User: The target is a DUF4783 domain-containing protein from Echinicola.

Target sequence: MILMGSSVWAQHDDSKEIAISIKAGSSKDLAAFFDRNVELSINGNEGDYSKNQAELVMRDFFKKFAPSDFEIVHRGTSGNQIEYFIGTYDSAGTKFRILIKCKKDSGGCSIYALDITKE

Starting minibinder: NEGEVRAAIKTLKADIAVFDKKWAAQLGKVHDNENGPDQDKLRRLRRKLKRMDKKFLRMFATLGELQRML

Modelled complex:
Amino acid sequence: MILMGSSVWAQHDDSKEIAISIKAGSSKDLAAFFDRNVELSINGNEGDYSKNQAELVMRDFFKKFAPSDFEIVHRGTSGNQIEYFIGTYDSAGTKFRILIKCKKDSGGCSIYALDITKE
Amino acid sequence: NEGEVRAAIKTLKADIAVFDKKWAAQLGKVHDNENGPDQDKLRRLRRKLKRMDKKFLRMFATLGELQRML
Repeated sequence: MILMGSSVWAQHDDSKEIAISIKAGSSKDLAAFFDRNVELSINGNEGDYSKNQAELVMRDFFKKFAPSDFEIVHRGTSGNQIEYFIGTYDSAGTKFRILIKCKKDSGGCSIYALDITKE
Repeated sequence: NEGEVRAAIKTLKADIAVFDKKWAAQLGKVHDNENGPDQDKLRRLRRKLKRMDKKFLRMFATLGELQRML
């Protein structure tokens, strides 16, 4: 039990790794954080995807809009179960807002929804 | 003028903080009902959350626009 309690203060903050994955334009690295099913919305085009399908959708997005920069500008929680992040994504002057919703557990953040909206 | 922009930023940040709480509560309602028996309620909660998601993102877009005016 004590080790489990100690592990709580060491619980993973996946936000930095998620931001690095997006900034690198790596759909493979980003998809490591996807839940089994992910709701993706890109400029209002919504779909429910398996983890593998979501990776392919994000690969295509990153090819079309290669990242120049990404920064998380807001984060919060809903209860002890969900964490969310809002970030600013820039692709050669084209700006997007990204909303990321995660289910929290002892293993970190599992992304179940990702909303990418052009500014 | 710059003073008006700074005041608008301050007001919008306060509005974002208030909306964040309402939005997070709605997110929790959706999560609490995902495995529940009432699928019509879940659909209504999800539709409301989608509308709120869009408003939340617009607030951050507006904040960015104001900040770039400085």

Expert: All structures and binding outcomes here are predictions of the interface, unsupported by any experiment.

User: What does F56->S do in the binder's second helix?

Expert: Predicted affinity is lower. F56 rests against target I86, which serine hardly reaches. Helix 1 picks up contacts with target Y84 and I86, but these apparently cannot replace the ring. The starting design remains the template, the best design so far.

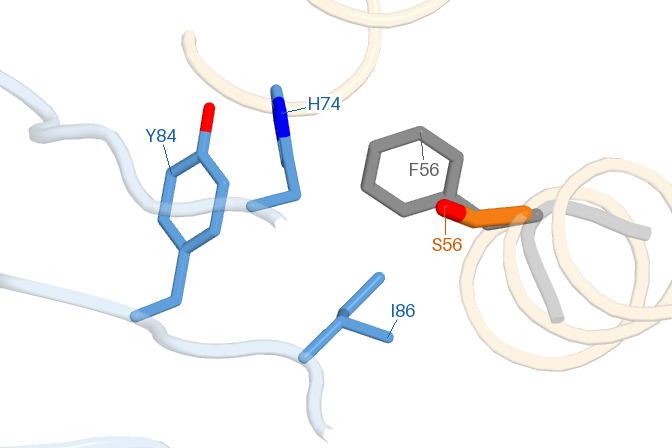
F56->S near target H74, Y84 and I86, with the old side chain gray, the new one orange and target residues blue. Dashes in these pictures mark polar contacts in a single prediction; the discussion ignores those that don't recur across predictions.

User: What about A24->I with L27->A in helix 1?

Expert: This mutant ranks far lower. I24 adds packing against target T77, S78 and Y84, but A27 gives up leucine's contacts with target S78, I82 and K101, and binder G28 loses its backbone hydrogen bond to S78. Losing leucine's bulk is a plausible cause, though the pair leaves that open.

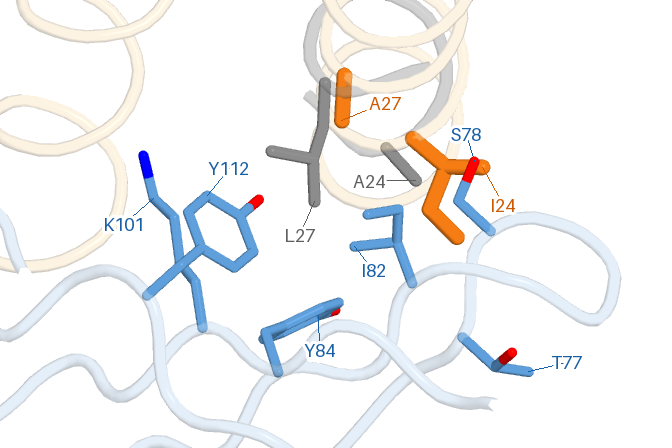
A24->I and L27->A beside target T77, S78, I82, Y84 and K101.

User: And D53->F with F60->L in helix 2?

Expert: Predicted affinity is much lower. In the template, D53 forms a salt bridge with target K101, and F60 lies against target H74 and I86. The mutant cannot be placed reliably on the target, so the lost charge, the lost ring or both could be responsible.

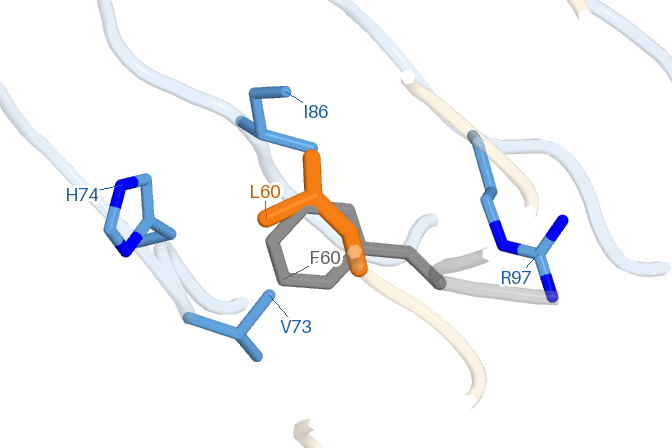
F60->L with target V73, H74, I86 and R97.

User: How does L57->Y fare on the same helix?

Expert: It is predicted to diminish binding sharply. L57 nestles against target R97 and L99. Tyrosine may be too bulky there, but the mutant's binding position is too uncertain to show this.

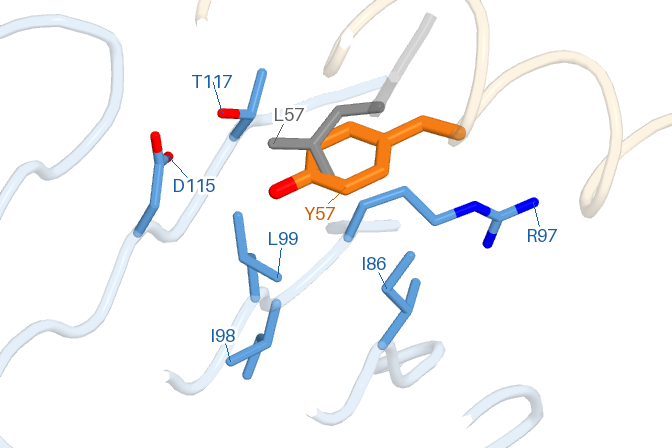
L57->Y among target R97, L99, D115 and T117.

User: What happens with D20->A in helix 1?

Expert: It is predicted to boost binding, and the mutant becomes the template. D20 hydrogen-bonds to target H74 and Y84, whereas alanine only grazes them. A carboxylate must shed water to enter an interface, and these bonds may not repay that cost.

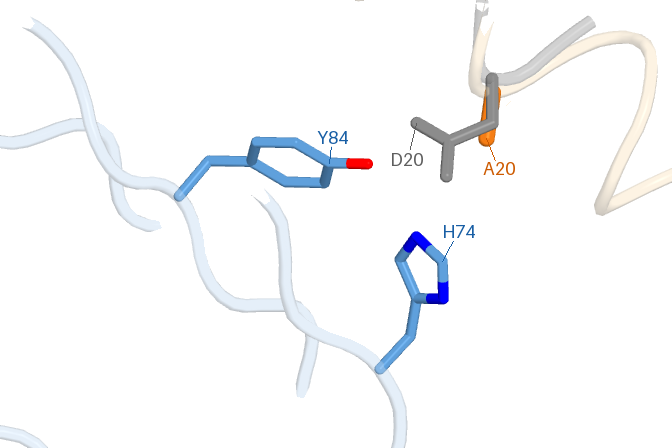
D20->A next to target H74 and Y84.

User: And M69->L, near the end of helix 2?

Expert: The ranking is essentially unchanged, so the template stays. Neither side chain keeps a contact with the target, which probably explains the tolerance.

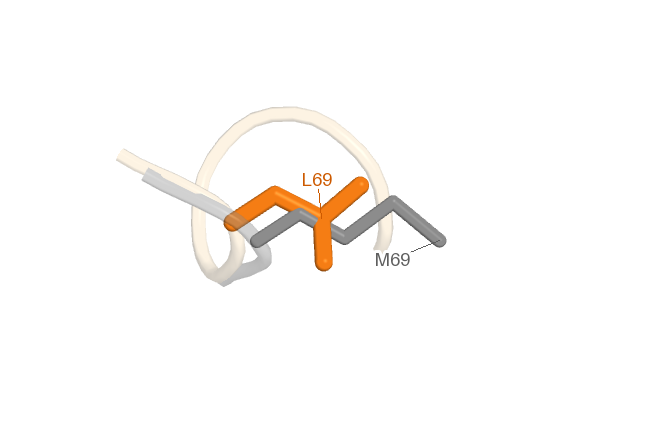
M69->L, with no target residue near enough to draw.

User: What do E2->N and W23->Y do together in helix 1?

Expert: Predicted affinity is higher, and both join D20->A in the template. Position 2 makes no lasting target contact either way. W23 touches target Y84, L99 and K101, while Y23 keeps only Y84. Meanwhile, binder L27 gains packing against target Y84, and binder F56 against target H74. The smaller ring may let its neighbors settle closer, although neither mutation is tested alone.

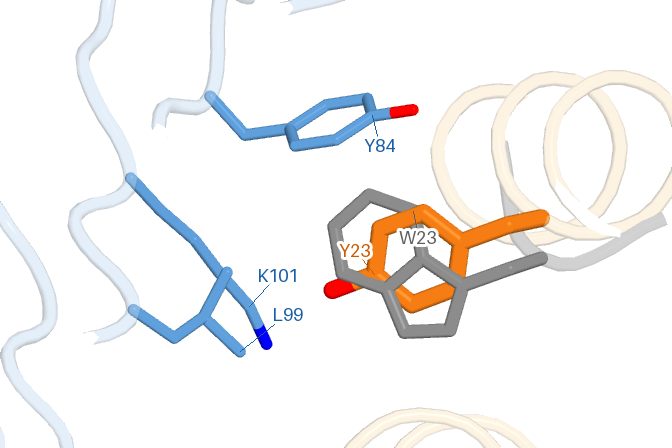
W23->Y with target Y84, L99 and K101.

User: What about A20->D with D53->E?

Expert: This mutant ranks about level with the template and is not kept. D20 regains its hydrogen bonds to target H74 and Y84. E53 retains the salt bridge to target K101 but approaches the like charge of target D115, and binder F56 loses contact with H74 and Y84. Aspartate's return brings no net penalty here, so alanine's earlier advantage may depend on its surroundings.

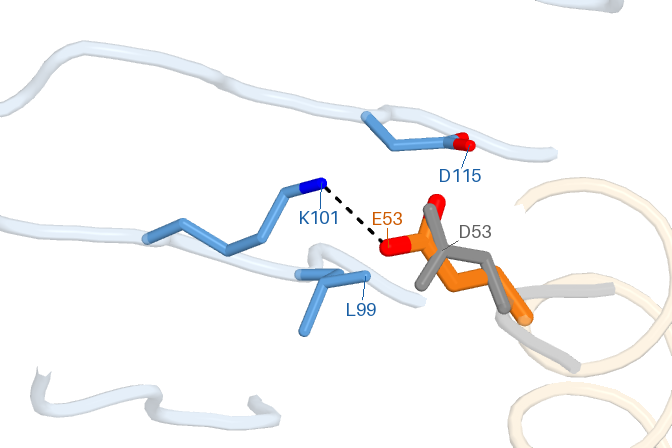
D53->E near target L99, K101 and D115.

User: How does H31->Q in helix 1 compare?

Expert: Predicted affinity is similar, and H31 stays. Histidine leans on target Q81 and I82. Glutamine keeps the I82 contact and hydrogen-bonds to Q81, apparently an even trade.

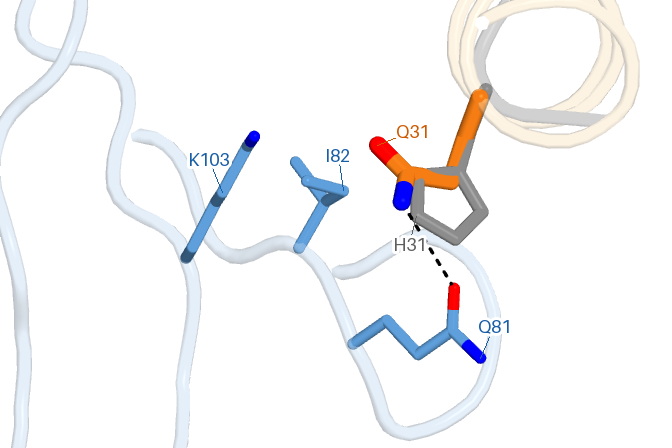
H31->Q beside target Q81, I82 and K103.

User: And A24->T with R68->E, one on each helix?

Expert: The ranking holds steady, so neither is adopted. T24 keeps the backbone hydrogen bond to target S78 and adds packing against target T77 and Y84. R68 pairs with target E119 but sits near the positive target K95, whereas E68 pairs with K95 instead. Swapping one salt bridge for another may leave the balance unchanged.

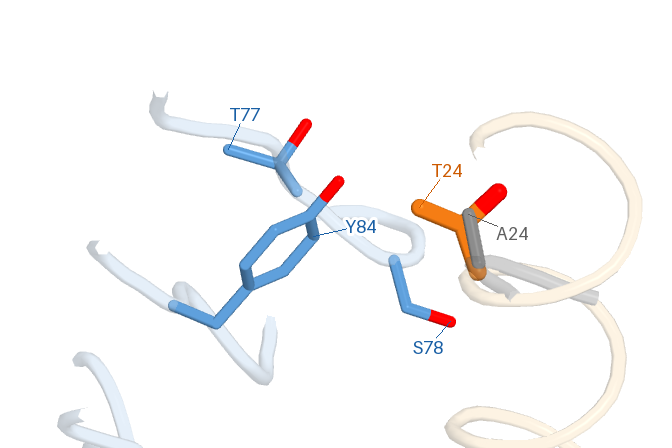
A24->T with target T77, S78 and Y84.

User: What comes of L27->S with R68->A?

Expert: The pair is predicted to diminish binding greatly. L27 fits against target I82, Y84 and K101, while the small, polar serine merely brushes S78 and I82. A68 loses arginine's contacts with target K95 and E119. Both mutants that shrink L27 fall far behind, suggesting that its hydrophobic bulk matters, though each carries a second mutation.

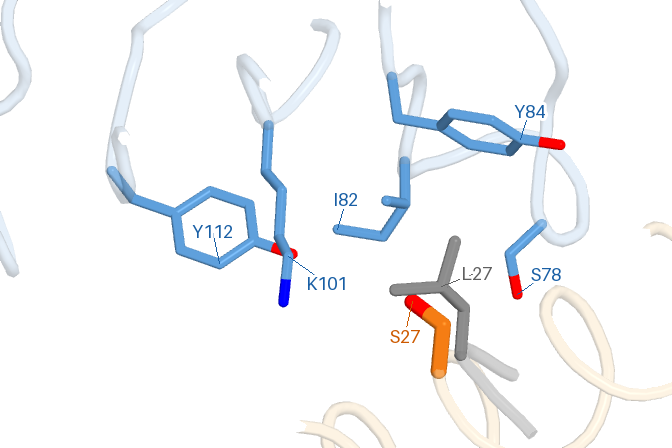
L27->S among target S78, I82, Y84 and K101.

User: What does F60->Y do?

Expert: Predicted affinity hardly moves, and F60 remains. Both rings cover target V73, H74 and I86. Tyrosine adds a hydrogen bond to H74 without evident benefit, so the shared aromatic packing seems to matter more.

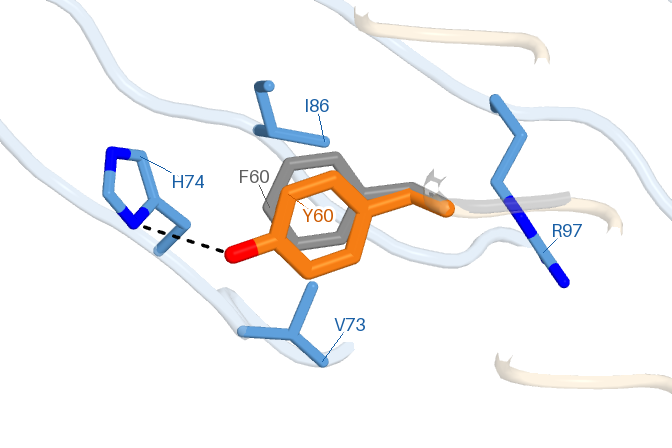
F60->Y near target V73, H74, I86 and R97.

User: How about G28->S in helix 1 with L57->M in helix 2?

Expert: This mutant ranks about the same, leaving the template as it is. S28 keeps the backbone hydrogen bond to target S78 and adds another. M57 retains leucine's contacts with target L99 and D115 and also reaches R97 and I98, while binder R68 loses its salt bridge to target E119. Flexible methionine appears to fit, but the extra contacts bring no net gain.

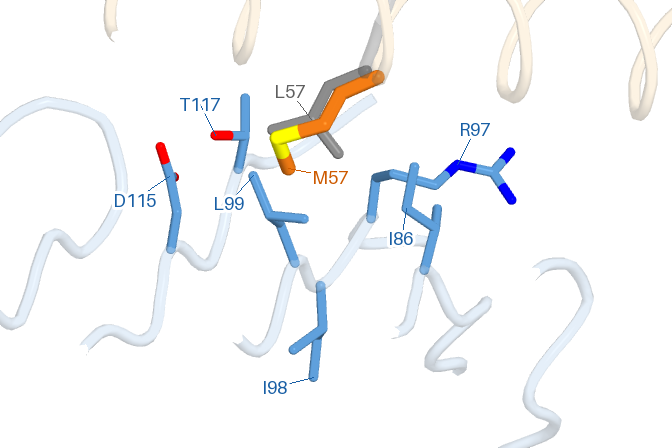
L57->M with target R97, I98, L99 and D115.

User: And D53->Q with A61->E, both in helix 2?

Expert: Predicted affinity is comparable, so neither carries forward. Q53 still touches target L99 and replaces the salt bridge with hydrogen bonds to target K101 and D115, suggesting that a neutral polar residue can serve here. E61 contacts target E119 as alanine does, while binder R68 no longer pairs with E119.

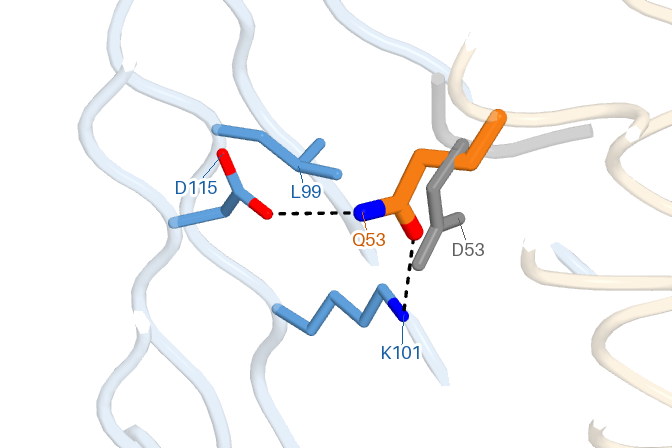
D53->Q beside target L99, K101 and D115.

User: What about L49->M in helix 2?

Expert: It makes no appreciable difference to the ranking, and L49 stays. Either side chain only skims target K101, so there is probably little to gain or lose.

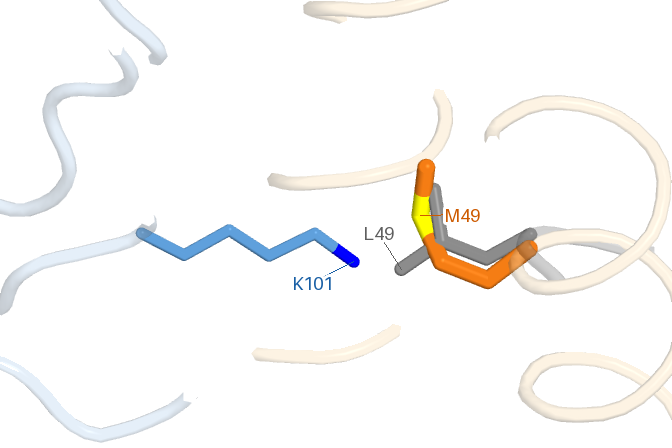
L49->M near target K101.

User: How does L57->W fare?

Expert: It ranks far lower. Tryptophan keeps the contacts with target L99 and D115 and adds R97 and T117, but binder R68 loses its contacts with target K95 and E119. With tyrosine also disfavored and methionine tolerated, a large, rigid ring here may keep the end of the helix from seating.

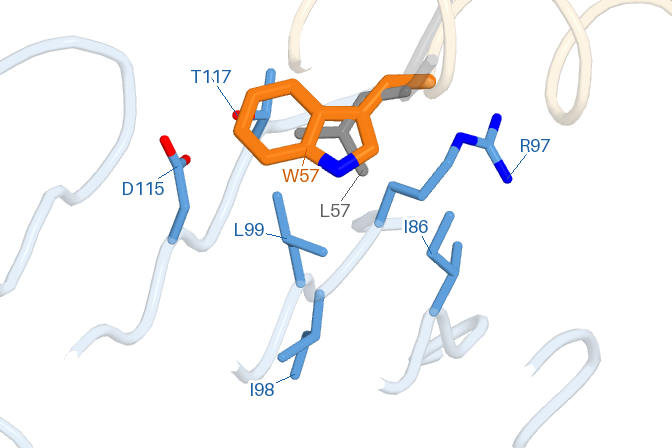
L57->W among target R97, L99, D115 and T117.

User: Which design ranks highest overall?

Expert: The template carrying E2->N, D20->A and W23->Y. Its predicted affinity is far higher than the starting design's, and its interface is modelled with confidence.

Final sequence: NNGEVRAAIKTLKADIAVFAKKYAAQLGKVHDNENGPDQDKLRRLRRKLKRMDKKFLRMFATLGELQRML

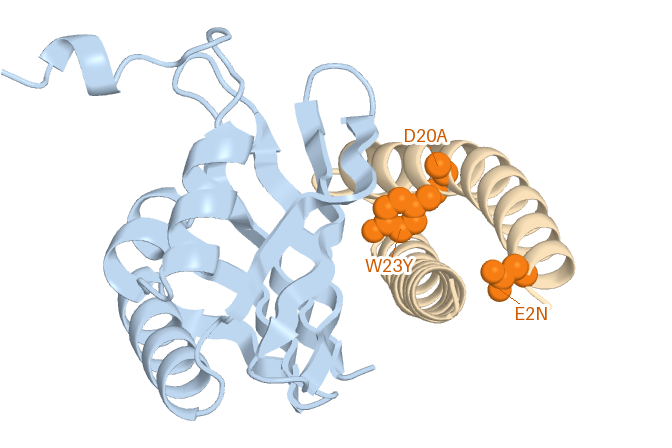
The final complex, with the target pale blue, the binder pale orange and the side chains changed by E2->N, D20->A and W23->Y as orange spheres.

User: What does this target want from a binder?

Expert: The predictions favor two helices laying well-sized hydrophobic side chains across the target's strands. Binder L27 meets target I82, Y84 and K101, and aromatic rings at binder positions 56 and 60 together cover target V73, H74, Y84 and I86. Binder position 57 suits leucine or methionine against target L99. The best design also has a small alanine at 20 and a tyrosine at 23 against target Y84, though that tyrosine is only assessed alongside E2->N.

Polar contacts surround this core. Binder position 53 accepts aspartate, glutamate or glutamine facing target K101, and position 31 accepts histidine or glutamine at target Q81 and I82. The binder's backbone at 24 and 28 hydrogen-bonds to target S78. Binder K50 pairs with target E39 and E46, but its contribution is untested.

The predictions disfavor serine at binder position 56 and large aromatics at 57. On the less direct evidence of double mutants, they also argue against shrinking L27 or combining D53->F with F60->L. They favor preserving the fit of the core over simply adding hydrogen bonds or contacts.